# Editing a nanobody against a DbpA RNA binding domain protein

The target is a DbpA RNA binding domain-containing protein from a Thermoleophilaceae bacterium, possibly a single domain of it. Its binding site combines nonpolar strand residues with loops bearing a phenylalanine and several charged side chains.

Target sequence: MAPSEAEAAPETVPEPEPEPEPEPQETRRPRHTKPRRDLDPPASKLVIAAGRAHGVEPADIVSAIVDNSRLDGEDVRNVRVLERFSLVEVPADRAADVVSKVAGSEVRGVKLELEVANR

Starting nanobody: EVQLQASGGGLVQAGGSLRLSCAASGRTFDLLLMAWFRQAPGKEREFVTAIMWSGVPFSYTDSVKGRFTISRDNAKNTVYLEMNSLKPEDTAVYYCATVDADKITGDGSVSDYDYWGQGTQVTVSS

Computed backbone of the complex, before any changes:
Amino acid sequence: MAPSEAEAAPETVPEPEPEPEPEPQETRRPRHTKPRRDLDPPASKLVIAAGRAHGVEPADIVSAIVDNSRLDGEDVRNVRVLERFSLVEVPADRAADVVSKVAGSEVRGVKLELEVANR
Amino acid sequence: EVQLQASGGGLVQAGGSLRLSCAASGRTFDLLLMAWFRQAPGKEREFVTAIMWSGVPFSYTDSVKGRFTISRDNAKNTVYLEMNSLKPEDTAVYYCATVDADKITGDGSVSDYDYWGQGTQVTVSS
């Protein structure tokens, strides 16, 4: 009686997926908050409830704002179109007026709902 | 850093109701919006609804329109999902997610959201 066996431990391999290391990117603006408060005009970020899932592109956001408000294209900055929403910056003293005048405009068959995001 | 805690799930009969909560803690003053996602067994995570921090809901996926309502309580930094007339198809793990205005993200879909909560299980039995 000579049992011969290889021991096999149950192999539970919870492979934690390592998060990919982010590449060093210089896409962030320096978060240098200067003590001088009058250096740059303030901006407000708007959130727009439309994105790539609705066929929206950055030019559509710019056109909707410029065509329906008194802003120039140079006033409309940092447009980012994400999957279901978009982000854009406008001058802070114009933000409420932009929201009021652009709300309900149609882009690609979608009525825009938008709001000032940071207060 | 922001931490999100989703809670309020459970087992409920079809036609019943549940209220989910998502409490945000940490640095919250730059959050743009809060969204709910869900993932049913064997399926991809899908968008359910979102609310701006002003309290304006801006989207509901079609299958939940009229049955789910998103709301928030600023004093508690908490967003709620009231789920009524629940169906077995609503069975899923529900996740909350948010976007920070100061974060730079650029590639779409899931990476559009900077912080994710752990899920809370909702099971709707017939």

Numbering is sequential along each chain. All structures and binding outcomes here are computed, not measured.

Initially, the binder's CDR2 meets the target strand at Leu114 and Glu115, while binder Leu33, Phe58, Val99 and Asp112 gather around target Phe85. Each variant is compared with the parent sequence, the best design so far, and its edits are kept only if it ranks better. Edited residues always belong to the binder.

## Phe58 to Lys and Asp112 to Val

Phe58 rests against target Ala49 and Phe85. Asp112 touches target Leu82 and Phe85 and hydrogen bonds to the Glu83 backbone. The variant ranks far worse, with no reliable binding pose. Lysine probably suits this nonpolar patch poorly, although the edits are not separated here.

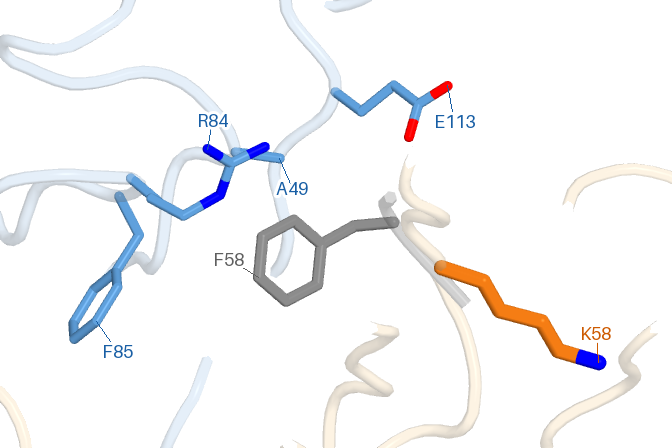
Phe58 to Lys is overlaid on the parent pose near target Ala49, Arg84 and Phe85, with the old side chain gray, the new orange and target residues blue. Throughout, dashed lines are the polar contacts of just the one model drawn; some don't hold up in repeat predictions, and the text doesn't count them.

## Ile104 to Val and Asp107 to Leu

In CDR3, Ile104 grazes target Arg80 and Asp107 grazes target Arg52. The pair is predicted to be strongly deleterious, and no convincing complex emerges. Such light contacts do not explain this; the loop's shape may depend on these residues.

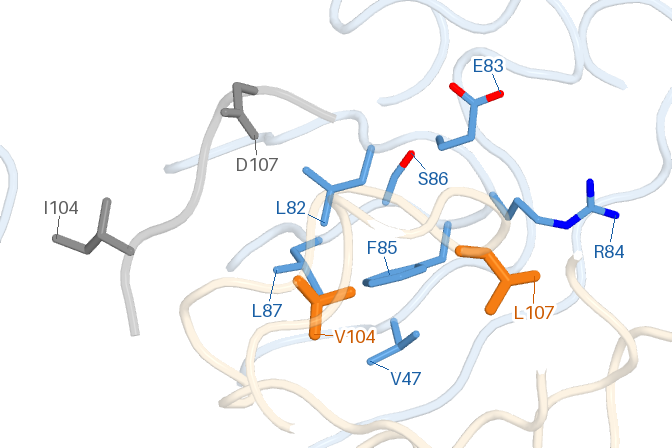
Ile104 to Val and Asp107 to Leu are overlaid on the parent pose beside target Val47 and Leu82 through Leu87.

## Phe58 to Leu and Thr105 to Arg

Phe58 covers target Ala49 and Phe85, while Thr105 just reaches target Arg80. The modelled interaction gets weaker. Leu58 keeps both partners and Arg105 makes only glancing contact, but the pose shifts: binder Ser59 and Asp107 meet target Arg84, and binder Asp112 leaves target Leu82. Leucine may fill the ring's space imperfectly.

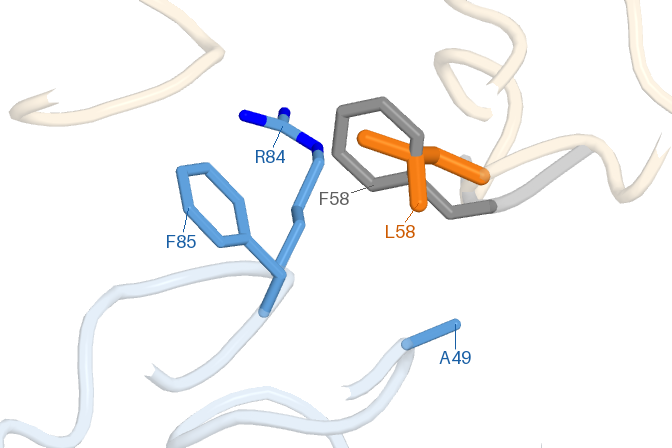
Phe58 to Leu appears near target Ala49, Arg84 and Phe85, with the parent overlaid on the new pose.

## Asp112 to Val

This single edit replaces the aspartate that touches target Leu82, Phe85 and the Glu83 backbone. It is expected to help and enters the parent sequence. Val112 keeps only Phe85, but binder Met52 gains target Glu113, binder Ser59 hydrogen bonds to target Arg84, and the binder's Ile104 backbone bonds to target Arg80. The benefit may therefore be indirect. The result also points to Lys58 as the likely problem in the first variant.

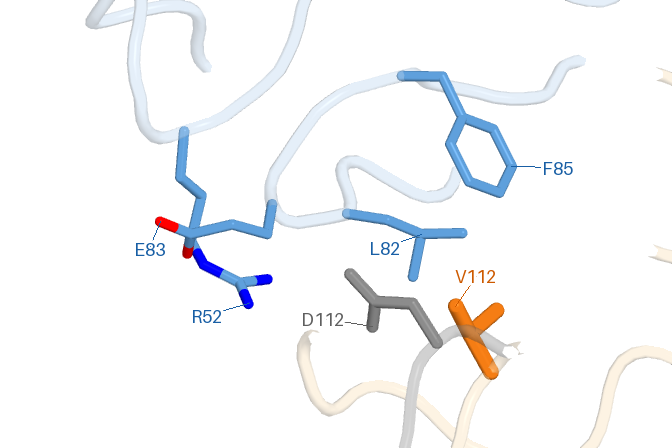
Asp112 to Val is shown with target Arg52, Leu82, Glu83 and Phe85.

## Leu32 to Ile and Ser54 to Asn

Leu32 in CDR1 contacts target Ala117. Ser54 in CDR2 hydrogen bonds to target Glu115 through both backbone and side chain. The modelled interaction gets much weaker. Ile32 adds target Val47 and Leu87, but Asn54 trades Glu115 for the target Val116 backbone, and binder Val99 and Ala101 lose contacts. Disrupted pairing with Glu115 is a plausible cause.

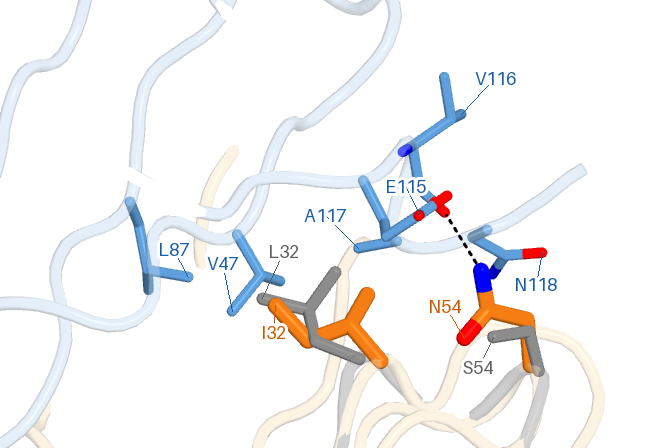
Leu32 to Ile and Ser54 to Asn appear near target Val47, Leu87 and Glu115 through Asn118, with the parent overlaid on the new pose.

## Ile104 to Arg

Ile104 now lies against target Leu87, its backbone bonded to target Arg80. The edit is expected to hurt greatly. Arg104 forms a salt bridge with target Glu89 but approaches the positive target Lys45, and binder Gly106, Asp107 and Ser109 lose contacts. Repulsion and a disturbed CDR3 probably outweigh the new bridge.

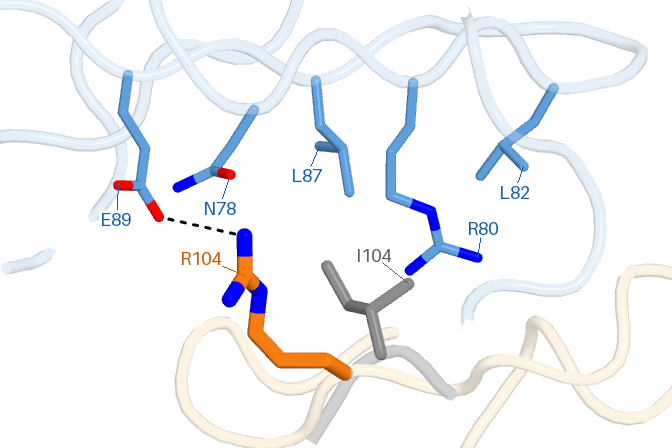
Ile104 to Arg is shown with target Arg80, Leu82, Leu87 and Glu89.

## Phe29 to Pro and Ser109 to Gly

The Phe29 backbone hydrogen bonds to target Asn118, and Ser109 touches target Glu83. This variant ranks worse. Neither replacement holds a lasting contact. Proline restricts the backbone and lacks an amide hydrogen, while glycine adds flexibility, so either could unsettle its loop.

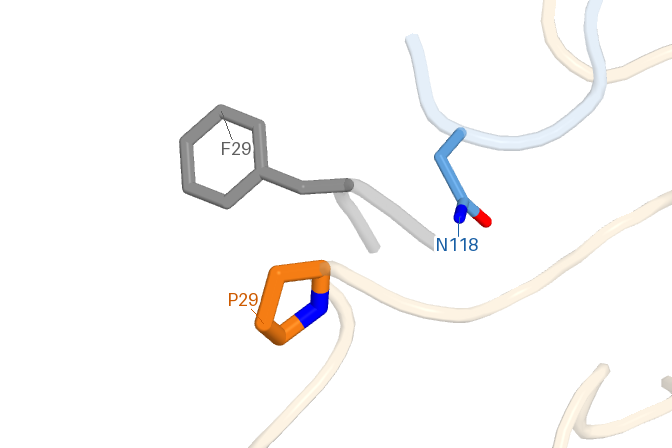
Phe29 to Pro is shown beside target Asn118.

## Tyr113 to His

Tyr113 only brushes target Phe85. Histidine is predicted to be highly deleterious, leaving no dependable pose. That faint contact cannot explain the result; tyrosine may instead support the base of CDR3.

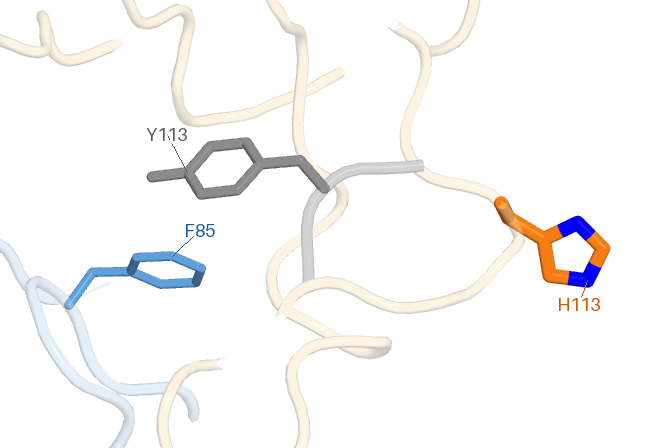
Tyr113 to His is overlaid on the parent pose beside target Phe85.

## Gly106 to Tyr and Val112 to Met

The Gly106 backbone bonds to target Arg80, and Val112 sits against target Phe85. The variant ranks much worse. Tyr106 leans on Arg80 and Met112 moves to target Leu82, while CDR3 loses backbone hydrogen bonds to target Arg80 and Arg52. The added bulk may displace the loop.

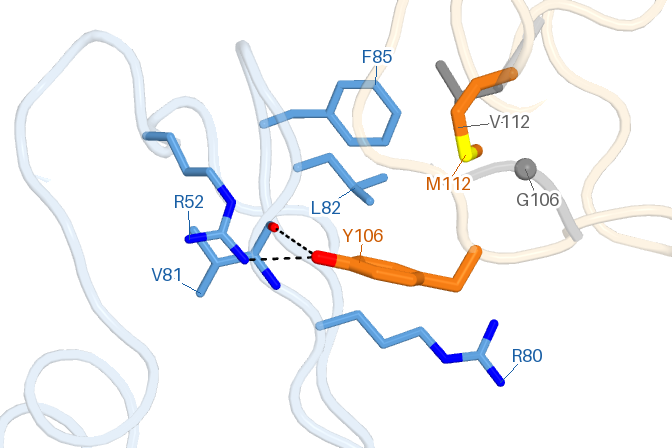
Gly106 to Tyr and Val112 to Met are shown with target Arg52, Arg80, Leu82 and Phe85.

## Trp53 to Arg and Asp107 to Glu

Both residues hydrogen bond through their backbones, Trp53 to target Glu115 and Asp107 to target Arg52. The pair is predicted to be beneficial, and both edits are carried forward. Arg53 keeps its backbone bond and adds a bond to the target Ala117 backbone. Glu107 forms a salt bridge with target Arg80 and touches target Leu82, while binder Leu32 gains target Val47 and Phe85. Long polar side chains seem to reach new partners, though neither edit can be credited alone.

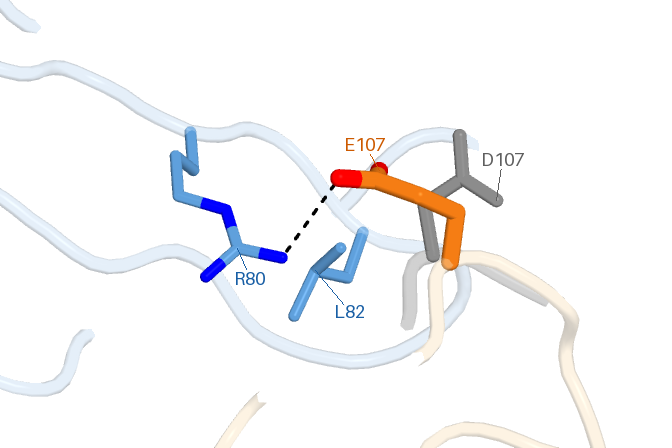
Asp107 to Glu is shown with target Arg80 and Leu82.

## Leu32 to Ile and Val112 to Asp

Leu32 now contacts target Val47, Phe85 and Ala117, and Val112 also contacts Phe85. The modelled interaction gets stronger, so this becomes the parent sequence. Ile32 retains Val47 and Ala117. Asp112 recovers target Leu82 and the Glu83 backbone bond, and binder Tyr113 settles against Phe85, although binder Glu107 loses its salt bridge.

Valine ranked above aspartate earlier, so either the preference at 112 depends on context or Ile32 outweighs the reversal. Ile32 is tolerated here, which casts further suspicion on Asn54 in their earlier pairing.

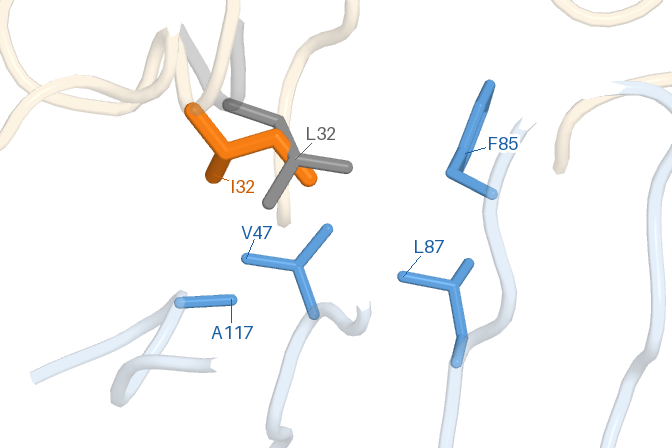
Leu32 to Ile is shown with target Val47, Phe85, Leu87 and Ala117.

## Ala101 to His and Asp112 to Phe

The Ala101 backbone bonds to target Lys45, while Asp112 fits against target Leu82, Glu83 and Phe85. These edits are expected to hurt severely, and the binder cannot be placed with confidence. Both introduce rings where smaller residues sat, suggesting crowding.

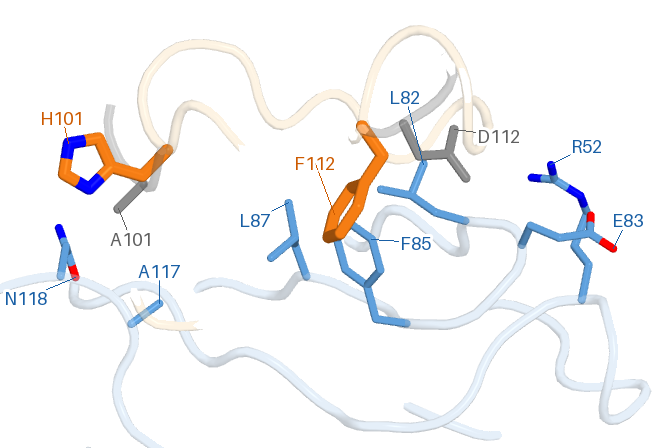
Ala101 to His and Asp112 to Phe are overlaid on the parent pose near target Leu82, Glu83, Phe85, Leu87 and Ala117.

## Arg53 to Tyr and Ile104 to Phe

Arg53 bonds to target Glu115 and to the backbones of target Val116 and Ala117; Ile104 skims target Arg80. The variant ranks worse. Tyr53 keeps the Glu115 bond and touches target Asn118, while Phe104 rests on Arg80. The new packing may not repay the loss of arginine's hydrogen bonds.

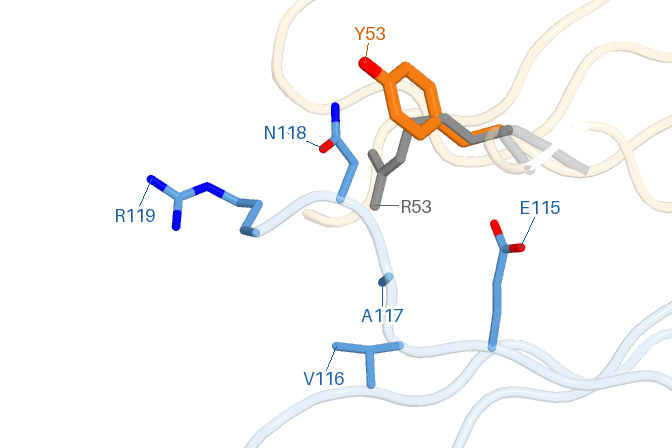
Arg53 to Tyr is shown beside target Glu115 through Arg119.

## Phe29 to Ser and Ser54 to Ala

Phe29 now lies against target Arg119, and Ser54 bonds to target Glu115. The pair is predicted to be deleterious. Ser29 scarcely reaches Arg119, and Ala54 retains only its backbone bond. Losing the ring, the hydroxyl or both could account for this.

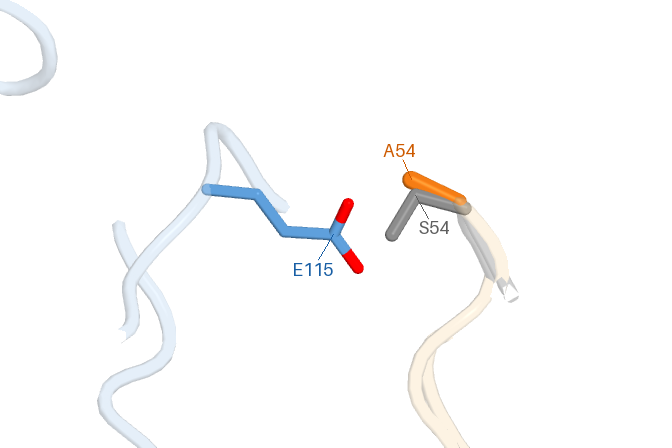
Ser54 to Ala appears beside target Glu115, with the parent overlaid on the new pose.

## Met52 to Asn and Ser59 to Asp

Met52 spans two target segments, Val47 to Ala49 and Glu113 to Glu115, while Ser59 lightly touches target His54. The modelled interaction gets far weaker. Asn52 hydrogen bonds to Glu115 and Asp59 forms a salt bridge with target Arg84, but the pose moves and binder Arg53 and Ser54 lose their backbone bonds to Glu115. New polar contacts apparently cannot replace methionine's broad packing.

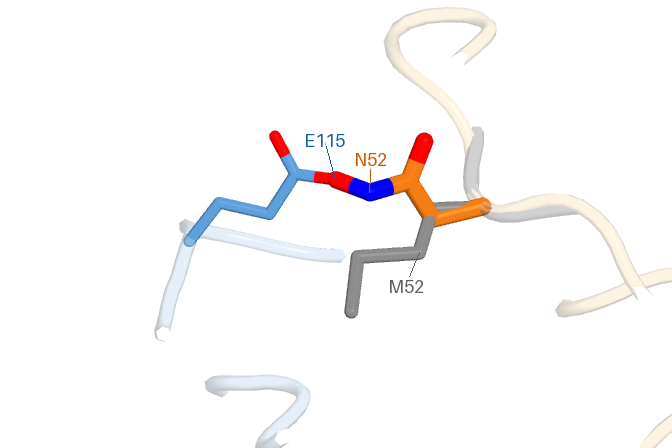
Met52 to Asn appears beside target Glu115, with the parent overlaid on the new pose.

## Thr105 to Arg and Gly108 to Ser

Thr105 and Gly108 make marginal contact with target Arg80 and Arg52, respectively. The pair is predicted to be neutral and is not kept. Arg105 bonds to Arg80 through its backbone, and Ser108 has no persistent partner, suggesting that neither side chain contributes much.

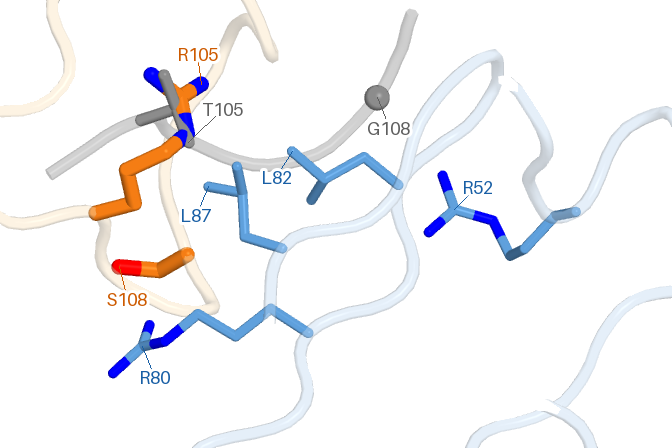
Thr105 to Arg and Gly108 to Ser are shown with target Arg52, Arg80, Leu82 and Leu87.

## The resulting design: Leu32 to Ile, Trp53 to Arg and Asp107 to Glu

The best design carries these three edits, with aspartate restored at 112. It ranks far better than the start, and its interface is predicted with confidence.

Final sequence: EVQLQASGGGLVQAGGSLRLSCAASGRTFDLILMAWFRQAPGKEREFVTAIMRSGVPFSYTDSVKGRFTISRDNAKNTVYLEMNSLKPEDTAVYYCATVDADKITGEGSVSDYDYWGQGTQVTVSS

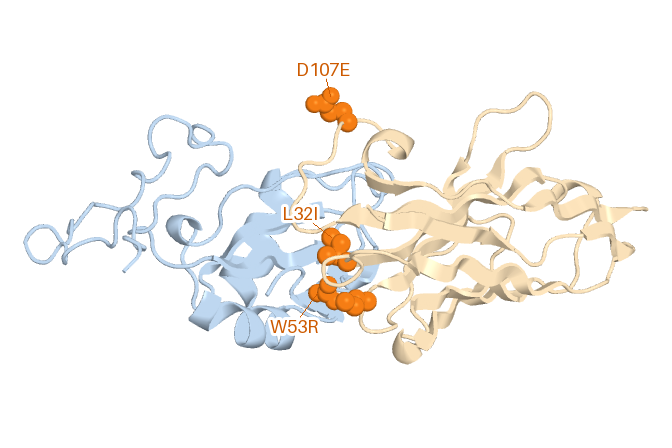
The final complex shows the target in pale blue and the binder in pale orange, with side chains that differ from the start as orange spheres.

## What this target wants from a binder

The predictions favor nonpolar packing around target Phe85, supplied by binder Leu33, Phe58, Val99 and Tyr113, with an aliphatic residue at binder position 32 against target Val47 and Ala117. In CDR2, they favor long, nonpolar Met52, Arg53 donating hydrogen bonds to the target backbone, and the small hydroxyl of Ser54 beside target Glu115.

Elsewhere on the binder, the better designs keep an aromatic residue at 29, small residues at 101 and 106, isoleucine at 104, an acid at 107, and compact aspartate or valine at 112.

Single edits argue against arginine at 104 and histidine at 113. Paired edits argue, less directly, against charge at 58, a short polar residue at 52, and bulk at 101, 106 or 112. A new salt bridge is not expected to help when it costs existing packing and backbone hydrogen bonds.